**Variants of a Minibinder Against a Universal Stress Protein**

The target is a universal stress protein from Alphaproteobacteria, and the sequence shown may be one domain of it.

Target sequence: MYKHILVPVSFDAGYDYLDPFPIAKALAEPDARISLIHVLEEVPSYAISYMPDDFRAESREAIRNDLQEKAADIPNAEVWVVDGHAGRTILDWAEEHGVDLIVMASHHPGLGDYLIGSTAARVVRHAQCAVHVMR

Starting binder sequence: SERERALRELAALLRRIRRERMSEEEVAREVRAFFRRYAGAPPSTVSLITRILFEVPLLREMDEETFRRLMERIEEAAAQ

This is the structural model for those sequences.
Amino acid sequence: MYKHILVPVSFDAGYDYLDPFPIAKALAEPDARISLIHVLEEVPSYAISYMPDDFRAESREAIRNDLQEKAADIPNAEVWVVDGHAGRTILDWAEEHGVDLIVMASHHPGLGDYLIGSTAARVVRHAQCAVHVMR
Amino acid sequence: SERERALRELAALLRRIRRERMSEEEVAREVRAFFRRYAGAPPSTVSLITRILFEVPLLREMDEETFRRLMERIEEAAAQ
Repeated sequence: MYKHILVPVSFDAGYDYLDPFPIAKALAEPDARISLIHVLEEVPSYAISYMPDDFRAESREAIRNDLQEKAADIPNAEVWVVDGHAGRTILDWAEEHGVDLIVMASHHPGLGDYLIGSTAARVVRHAQCAVHVMR
Repeated sequence: SERERALRELAALLRRIRRERMSEEEVAREVRAFFRRYAGAPPSTVSLITRILFEVPLLREMDEETFRRLMERIEEAAAQ
């Protein structure tokens, strides 16, 4: 049983099919913290000119609201939207906040795969805590 | 759906950028207008269109097969 479970949420196609919350709840101690995190990736400098000035702020708010909805039925749930590189930020956040389990989906093929490498593989390789990868 | 419409509209824009050899300033203007139009879309839609954004600077030099594969992936995502 775990005391602080981190659940990274991605909006890539396919991630929403693999609901992590039943597993997180099953492995949680009574009164465990369950933290939902989305890492908002840095926009490369060459792409900034294509982005409206307020786009990032609107996106952050929409993501936070979506995570709040996902968390509504989870006791002791907390929601976090942080900037950074996905795998590294998840690992750093987990260490800084005493996370003892990370529950995440394996990366599904899709348009996101065309552009970005696997976050789950990086987390599994480098985590200092337990990792549950759903398939 | 809004996701399907957004992705199909983006695909059409990418084809137009490449076919018409739009200037960098016109590309930036058109792409920014597109993203502004969909800024309130669901997070999964916003994530997908943002990732496609990274391909825009590459369009002019992209070979025909790579461009075709990109368009196919966008159409597949639109059908989901």

No laboratory measurement stands behind what follows: the structures are computed, and each effect is called from how a structure prediction model rates the interface.

The first trial makes the mutation A28R in helix 2 of the binder. In the starting design, Ala28 packs on the target's Tyr50. Set against that design, the A28R variant is predicted to be the stronger binder, and it becomes the current lead. In the model, Arg28 still packs on Tyr50, and it also packs on the target's Ser49 and hydrogen-bonds to it. Elsewhere, the binder's Arg32 gains a salt bridge with the target's Asp53, while Phe54 no longer packs on Ala47. A likely reason is that a long, polar side chain can reach and bond to a serine that alanine's methyl group cannot.

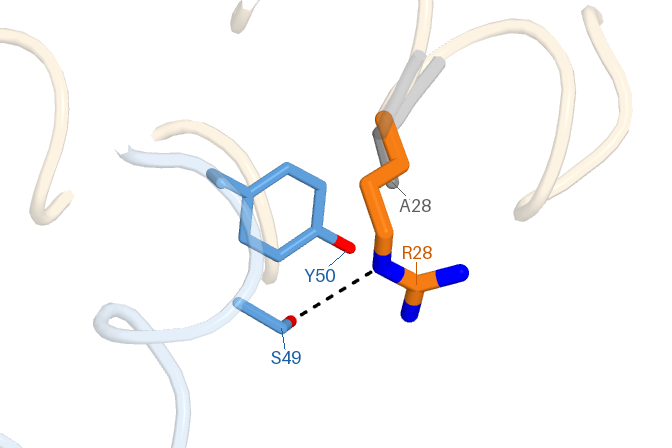
Close-up of A28R with the target's Ser49 and Tyr50, the old side chain in gray, the new one in orange and the target's residues in blue. Here and below, any dashes link polar atoms that lie close in one sampled model; the text follows the consensus of the predictions, so the two can differ.

The next trial makes S44T, at a position in helix 3 where Ser44 packs on the target's Phe11. Scoring S44T suggests essentially unchanged binding to the target, so the current lead stays as it is. Thr44 packs on Phe11 just as serine does. The mutation adds only one methyl group, which is probably too small a change to matter here.

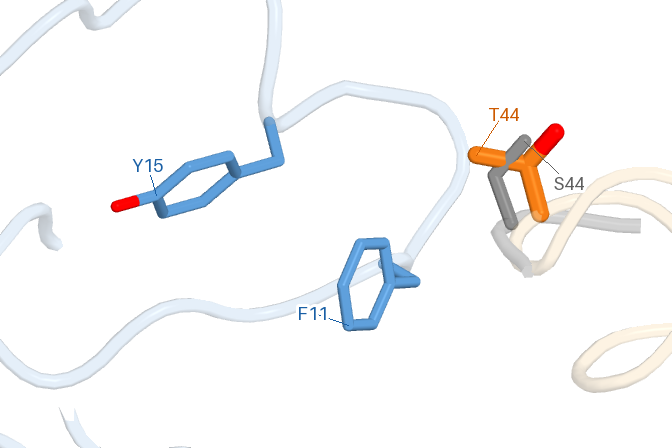
Close-up of S44T with the target's Phe11 and Tyr15.

Attention then returns to helix 2 with R32Q. In the current lead, Arg32 packs on the target's Tyr50 and Met51, hydrogen-bonds to the backbone of Ser49 and Met51, and forms a salt bridge with Asp53. For the R32Q variant, the predicted strength of binding persists at about the same level, and the lead is kept. Gln32 holds the packing on Tyr50 and Met51, adds Pro52, and keeps the hydrogen bond to the backbone of Ser49, but the salt bridge is gone. Arg28 also loses its hydrogen bond to Ser49, and the binder's Arg51 loses a salt bridge with Glu41. The contacts alone do not show why these losses cost so little. It may be that the packing retained by glutamine matters more than the charge.

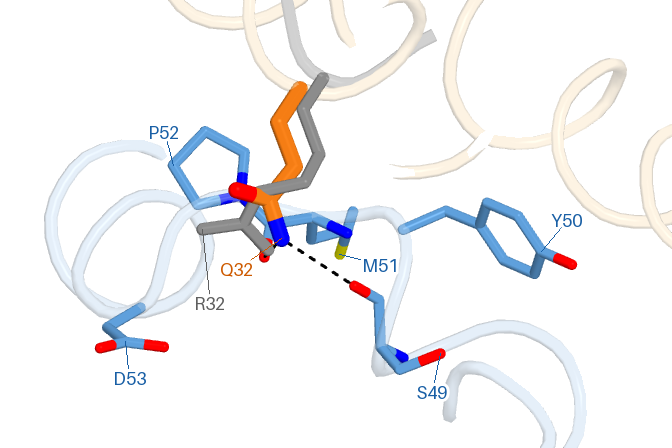
Close-up of R32Q with the target's Ser49, Tyr50, Met51, Pro52 and Asp53.

Two mutations come together in the following trial, F35N/L48K. Phe35, in helix 2, packs on the target's Pro52 and Phe55, whereas Leu48, in helix 3, has no steady contact with the target in the current lead. If this binder is edited by F35N/L48K, it is expected to bind the target far less strongly, and the lead does not change. The model no longer places the new side chains with confidence, so there are no contacts to interpret. Replacing an aromatic ring with a small polar group beside Pro52 and Phe55 is a plausible cause, but the trial cannot separate it from the lysine at position 48.

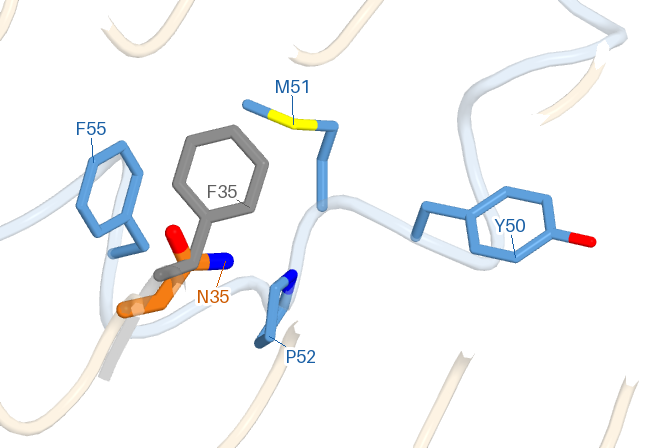
Close-up of F35N with the target's Tyr50, Met51, Pro52 and Phe55.

Position 44 is then revisited with S44R, which replaces the same Ser44 that packs on the target's Phe11. Under S44R, the predicted affinity of this binder does not move appreciably, and the current lead stands. Arg44 packs on Phe11 as serine and threonine do, and Arg51 loses its salt bridge with Glu41. The arginine finds no partner for its charge in the model, which may be why its greater length brings no advantage.

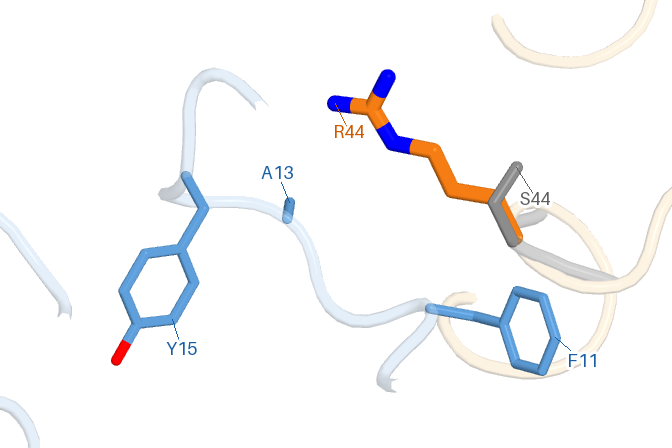
Close-up of S44R with the target's Phe11, Ala13 and Tyr15.

Here V46R is examined. Val46 sits in helix 3 and packs on the target's Phe55. Binding to the target is predicted to be enhanced by the mutation, which is carried forward into a new lead. Arg46 keeps the packing on Phe55 and extends it to Glu58 and Ser59. It also forms a salt bridge with Glu58 and hydrogen-bonds to Ser59 and to the backbone of Phe55. Nearby, the binder's Ile49 comes to pack on Phe55, Thr50 on Met51 and Pro57 on Ala47, while Ala39 leaves Phe55. The probable reason is that a long, positively charged side chain suits a surface that offers an acidic residue beside an aromatic one.

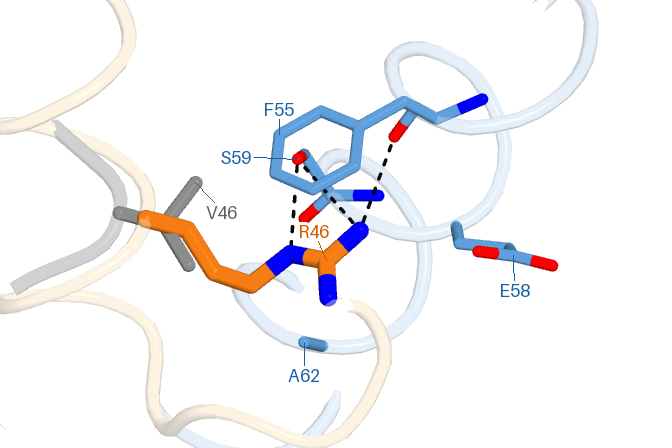
Close-up of V46R with the target's Phe55, Glu58, Ser59 and Ala62.

The trial after this makes R3K in helix 1, where Arg3 makes only glancing contact with the target's Ala13. Compared with the current lead, the R3K variant is predicted to be equivalent, and the lead is retained. Lys3 has no steady contact with the target, and Ser44 stops packing on Phe11. The swap preserves the positive charge at a position that touches little to begin with, which probably explains the small effect.

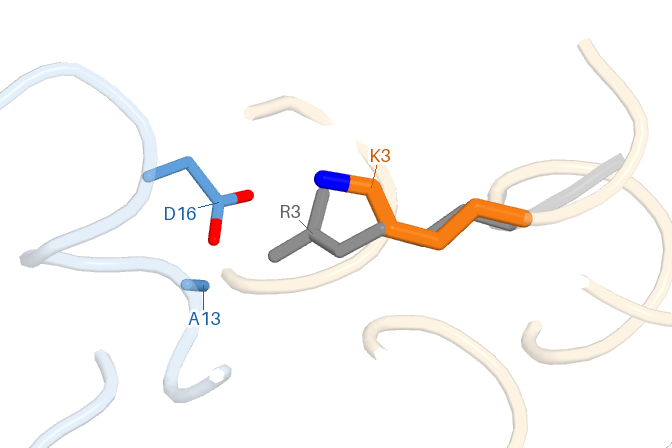
Close-up of R3K with the target's Ala13 and Asp16.

E24Q falls near the start of helix 2, where Glu24 hydrogen-bonds to the target's Tyr50. Scoring E24Q suggests that binding to the target is about unchanged, and the current lead remains. Gln24 only grazes Tyr50, and the hydrogen bond is no longer seen. Several other binder residues still hold this tyrosine, so a single polar contact at its edge may contribute little.

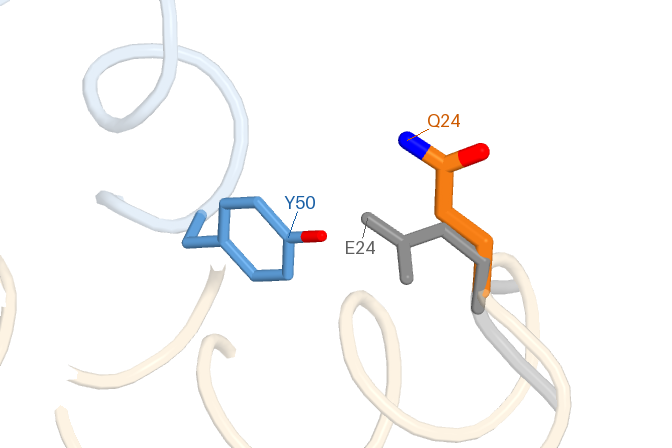
Close-up of E24Q with the target's Tyr50.

In S47T, the residue replaced is Ser47 of helix 3, which lies close to the target's Phe11 and Asp12 but touches them only lightly. For the S47T variant, the predicted strength of binding grows, and the mutation joins the current lead. Thr47 itself makes only light contact, now with Phe11, His38 and Ile63. Around it, Pro43 gains packing on Asp66 and the backbone of Phe54 gains a hydrogen bond to Tyr46, while Glu24 loses its hydrogen bond to Tyr50. The extra methyl group may suit the nonpolar surface of Phe11 and Ile63, though contacts this slight do not fully account for the gain.

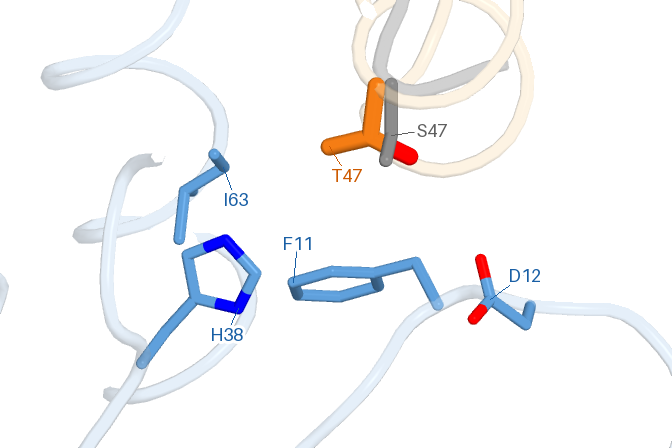
Close-up of S47T with the target's Phe11, Asp12, His38 and Ile63.

Another pair follows, L58D/R73W. Leu58, in helix 3, only brushes the target's Tyr46, and Arg73, in helix 4, packs on Tyr114. If this binder is edited by L58D/R73W, it is predicted to bind the target much less strongly, and the lead is left alone. Asp58 makes no steady contact, Trp73 packs on Leu111 instead of Tyr114, and Arg51 no longer packs on Ile116. A negative charge in place of a nonpolar side chain at position 58 could be harmful, but the pair does not show which mutation is responsible.

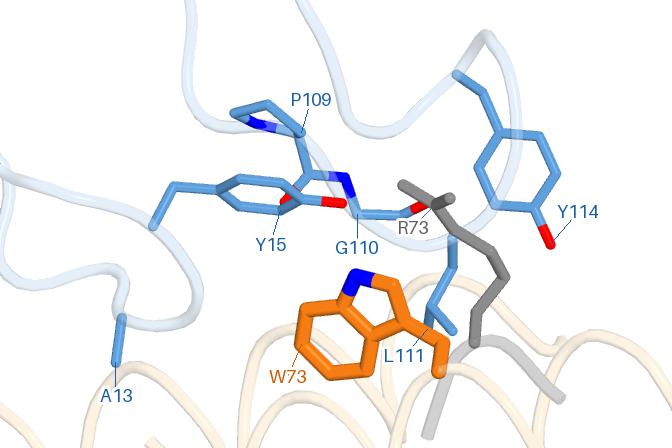
Close-up of R73W with the target's Ala13, Tyr15, Pro109, Gly110, Leu111 and Tyr114.

The mutation L53M also lies in helix 3, where Leu53 packs on the target's Tyr50 and Met51. Under L53M, the modelled affinity of this binder does not move to any clear degree, so the current lead holds. Met53 keeps both contacts and adds packing on Ala47, and the binder's Gln80 comes to pack on Tyr15. Leucine and methionine are both nonpolar and similar in size, which fits the even result.

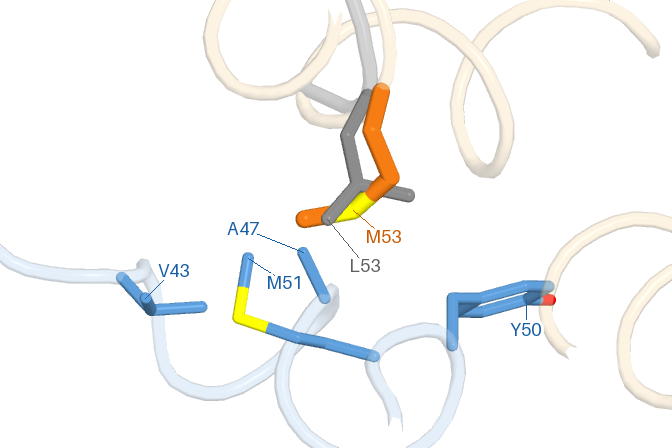
Close-up of L53M with the target's Val43, Ala47, Tyr50 and Met51.

Here R46L/R73E is examined. Arg46 packs on the target's Phe55, Glu58 and Ser59, pairs with Glu58 in a salt bridge, and hydrogen-bonds to Ser59 and to the backbone of Phe55. Arg73 packs on Tyr114. Binding to the target is predicted to be largely unaffected by the pair, and the lead stays in place. Leu46 still packs on Phe55 and Ser59 but gives up the polar contacts. Glu73 packs on Gly112, Tyr114 and Leu115, and hydrogen-bonds to the backbone of Asp113, Tyr114 and Leu115. Other contacts shift in both directions: Pro43 leaves Ala62, for example, while Ala39 regains Phe55. The new bonds at position 73 may offset what is lost at position 46, but the two effects are not separated.

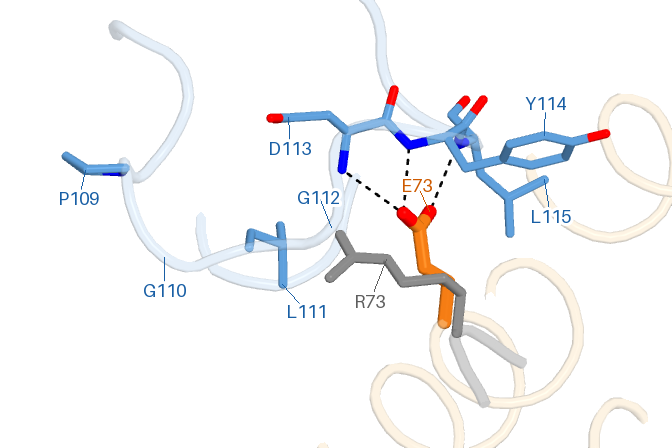
Close-up of R73E with the target's Pro109, Gly110, Leu111, Gly112, Asp113, Tyr114 and Leu115.

Position 46 is next tested alone with R46D, which removes the same arginine and its contacts with Phe55, Glu58 and Ser59. Measured against the current lead, the R46D variant is predicted to be far weaker, and it is not adopted. Asp46 has no steady contact with the target, and the whole binder shifts in the model. Val31 and Arg32 lose their packing on Tyr50, and Arg36 loses Pro52, while Thr50 moves onto Phe55 and Phe54 onto Met51. The likely reason is that a negative charge near the target's Glu58 is repelled where a positive one is attracted.

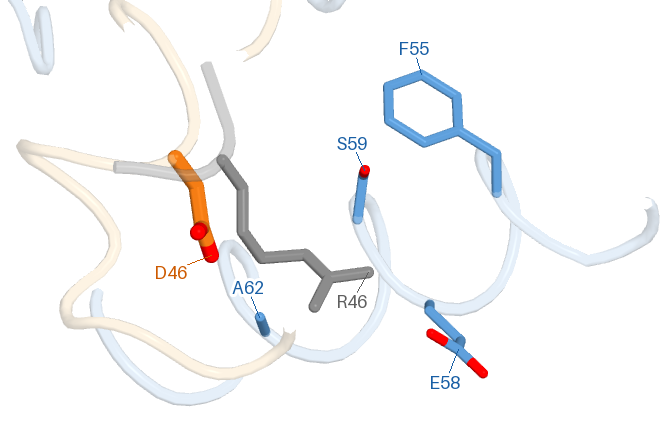
Close-up of R46D with the target's Phe55, Glu58, Ser59 and Ala62.

R46Y replaces the same arginine with an aromatic residue. Scoring R46Y suggests much poorer binding to the target, and the lead is unchanged. Tyr46 packs only on Ser59. Thr50 packs on Phe55, but Arg32 loses Tyr50, Arg36 loses Pro52 and Pro43 loses Ala62. Loss of the charge is not a sufficient explanation, since the uncharged leucine holds level when paired with R73E. A better inference is that tyrosine's bulky ring fits poorly here, since it fails to pack on Phe55 as valine, arginine and leucine all do.

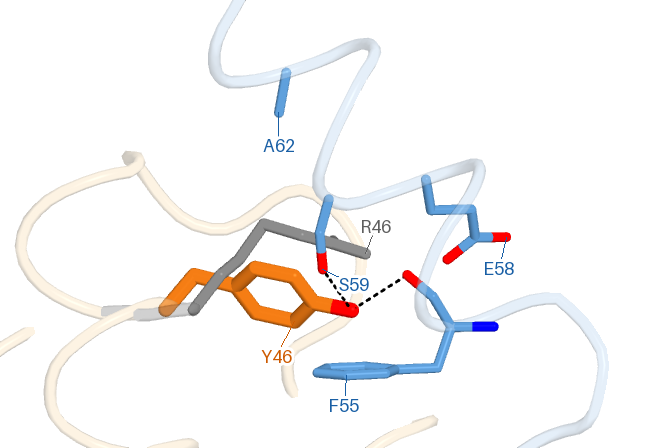
Close-up of R46Y with the target's Phe55, Glu58, Ser59 and Ala62.

With L58M, the trial returns to the Leu58 that just touches the target's Tyr46. For the L58M variant, the predicted strength of binding persists, and the current lead is kept. Met58 packs on Tyr46 more firmly, but the backbone of Phe54 loses its hydrogen bond to the same tyrosine. The gain and the loss may roughly cancel, and the position stays nonpolar throughout.

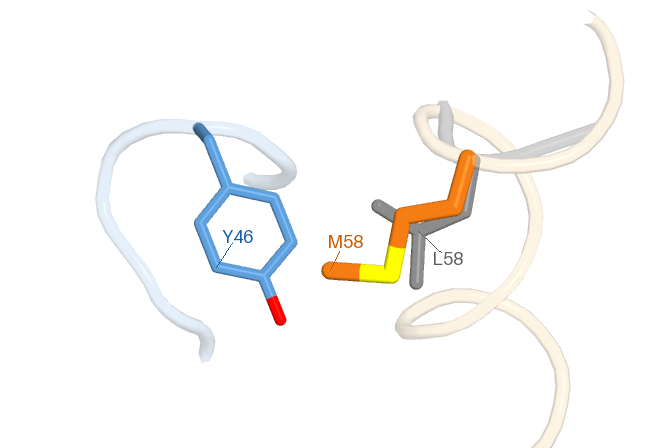
Close-up of L58M with the target's Tyr46.

The pair L48G/F54P changes two positions in helix 3. In the current lead, Leu48 packs on the target's Leu111, and Phe54 packs on Val43 and Pro44 while its backbone hydrogen-bonds to Tyr46. If this binder is edited by L48G/F54P, it is predicted to bind the target more strongly, and both mutations are carried forward. Gly48 has no steady contact. Pro54 keeps the packing on Pro44 and the backbone hydrogen bond to Tyr46, but not the packing on Val43. Glu24 regains its hydrogen bond to Tyr50, while Thr50 leaves Met51, Arg51 leaves Ile116 and Ile52 leaves Leu111. More packing is lost than gained, so the contacts do not explain the improvement, and neither mutation can be credited alone.

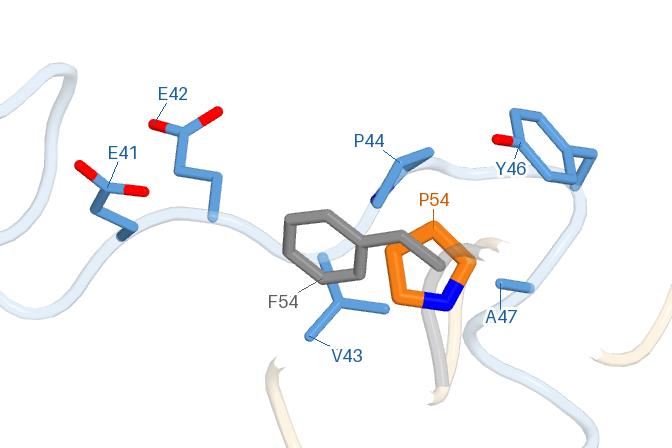
Close-up of F54P with the target's Glu41, Glu42, Val43, Pro44, Tyr46 and Ala47.

This last lead is the best design overall. It carries A28R, V46R, S47T, L48G and F54P, and its predicted binding is far better than that of the starting design.

Final binder sequence: SERERALRELAALLRRIRRERMSEEEVRREVRAFFRRYAGAPPSTRTGITRILPEVPLLREMDEETFRRLMERIEEAAAQ

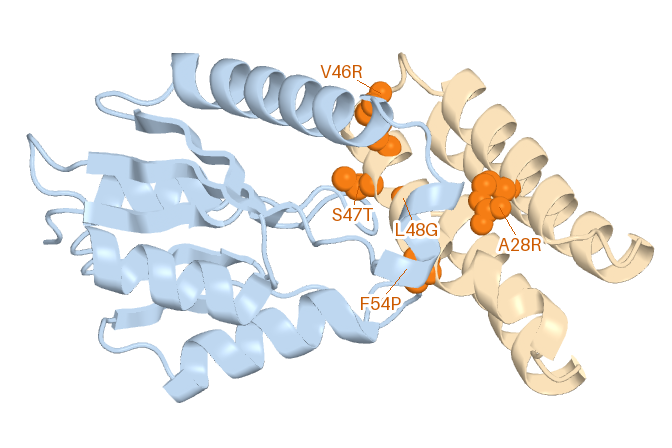
The whole final complex, with the target in pale blue, the binder in pale orange and the side chains that differ from the starting design as orange spheres.

Taken together, the predictions favor a binder that surrounds the target's Tyr50 with helices 2 and 3. Val27, Val31, Leu53, Val56 and Pro57 supply nonpolar packing there; of these only position 53 is tested, and it accepts methionine equally well. Position 28 favors a long, polar arginine that can reach Ser49. Position 32 accepts arginine or glutamine, so its salt bridge with Asp53 appears dispensable. Phe35 packs on Pro52 and Phe55 and is best kept aromatic, although the evidence against asparagine comes from a pair.

Position 46 is the most revealing. Arginine, which joins packing on Phe55 to a salt bridge with Glu58, is predicted to be better than valine, while aspartate and tyrosine are much worse. Leucine holds level only alongside R73E, so its own worth is unsettled. At position 47, threonine is favored over serine. Position 58 accepts leucine or methionine, and aspartate there is suspect but not proven harmful. Positions 3, 24 and 44 tolerate the changes tried and offer little to gain. Glycine at 48 and proline at 54 are favored only as a pair. Arg51, which forms a salt bridge with the target's Asp12, is never varied, but its charge suits that site. The main things to avoid are a negative charge facing Glu58, a bulky ring at position 46 and, more tentatively, the loss of the aromatic ring at position 35.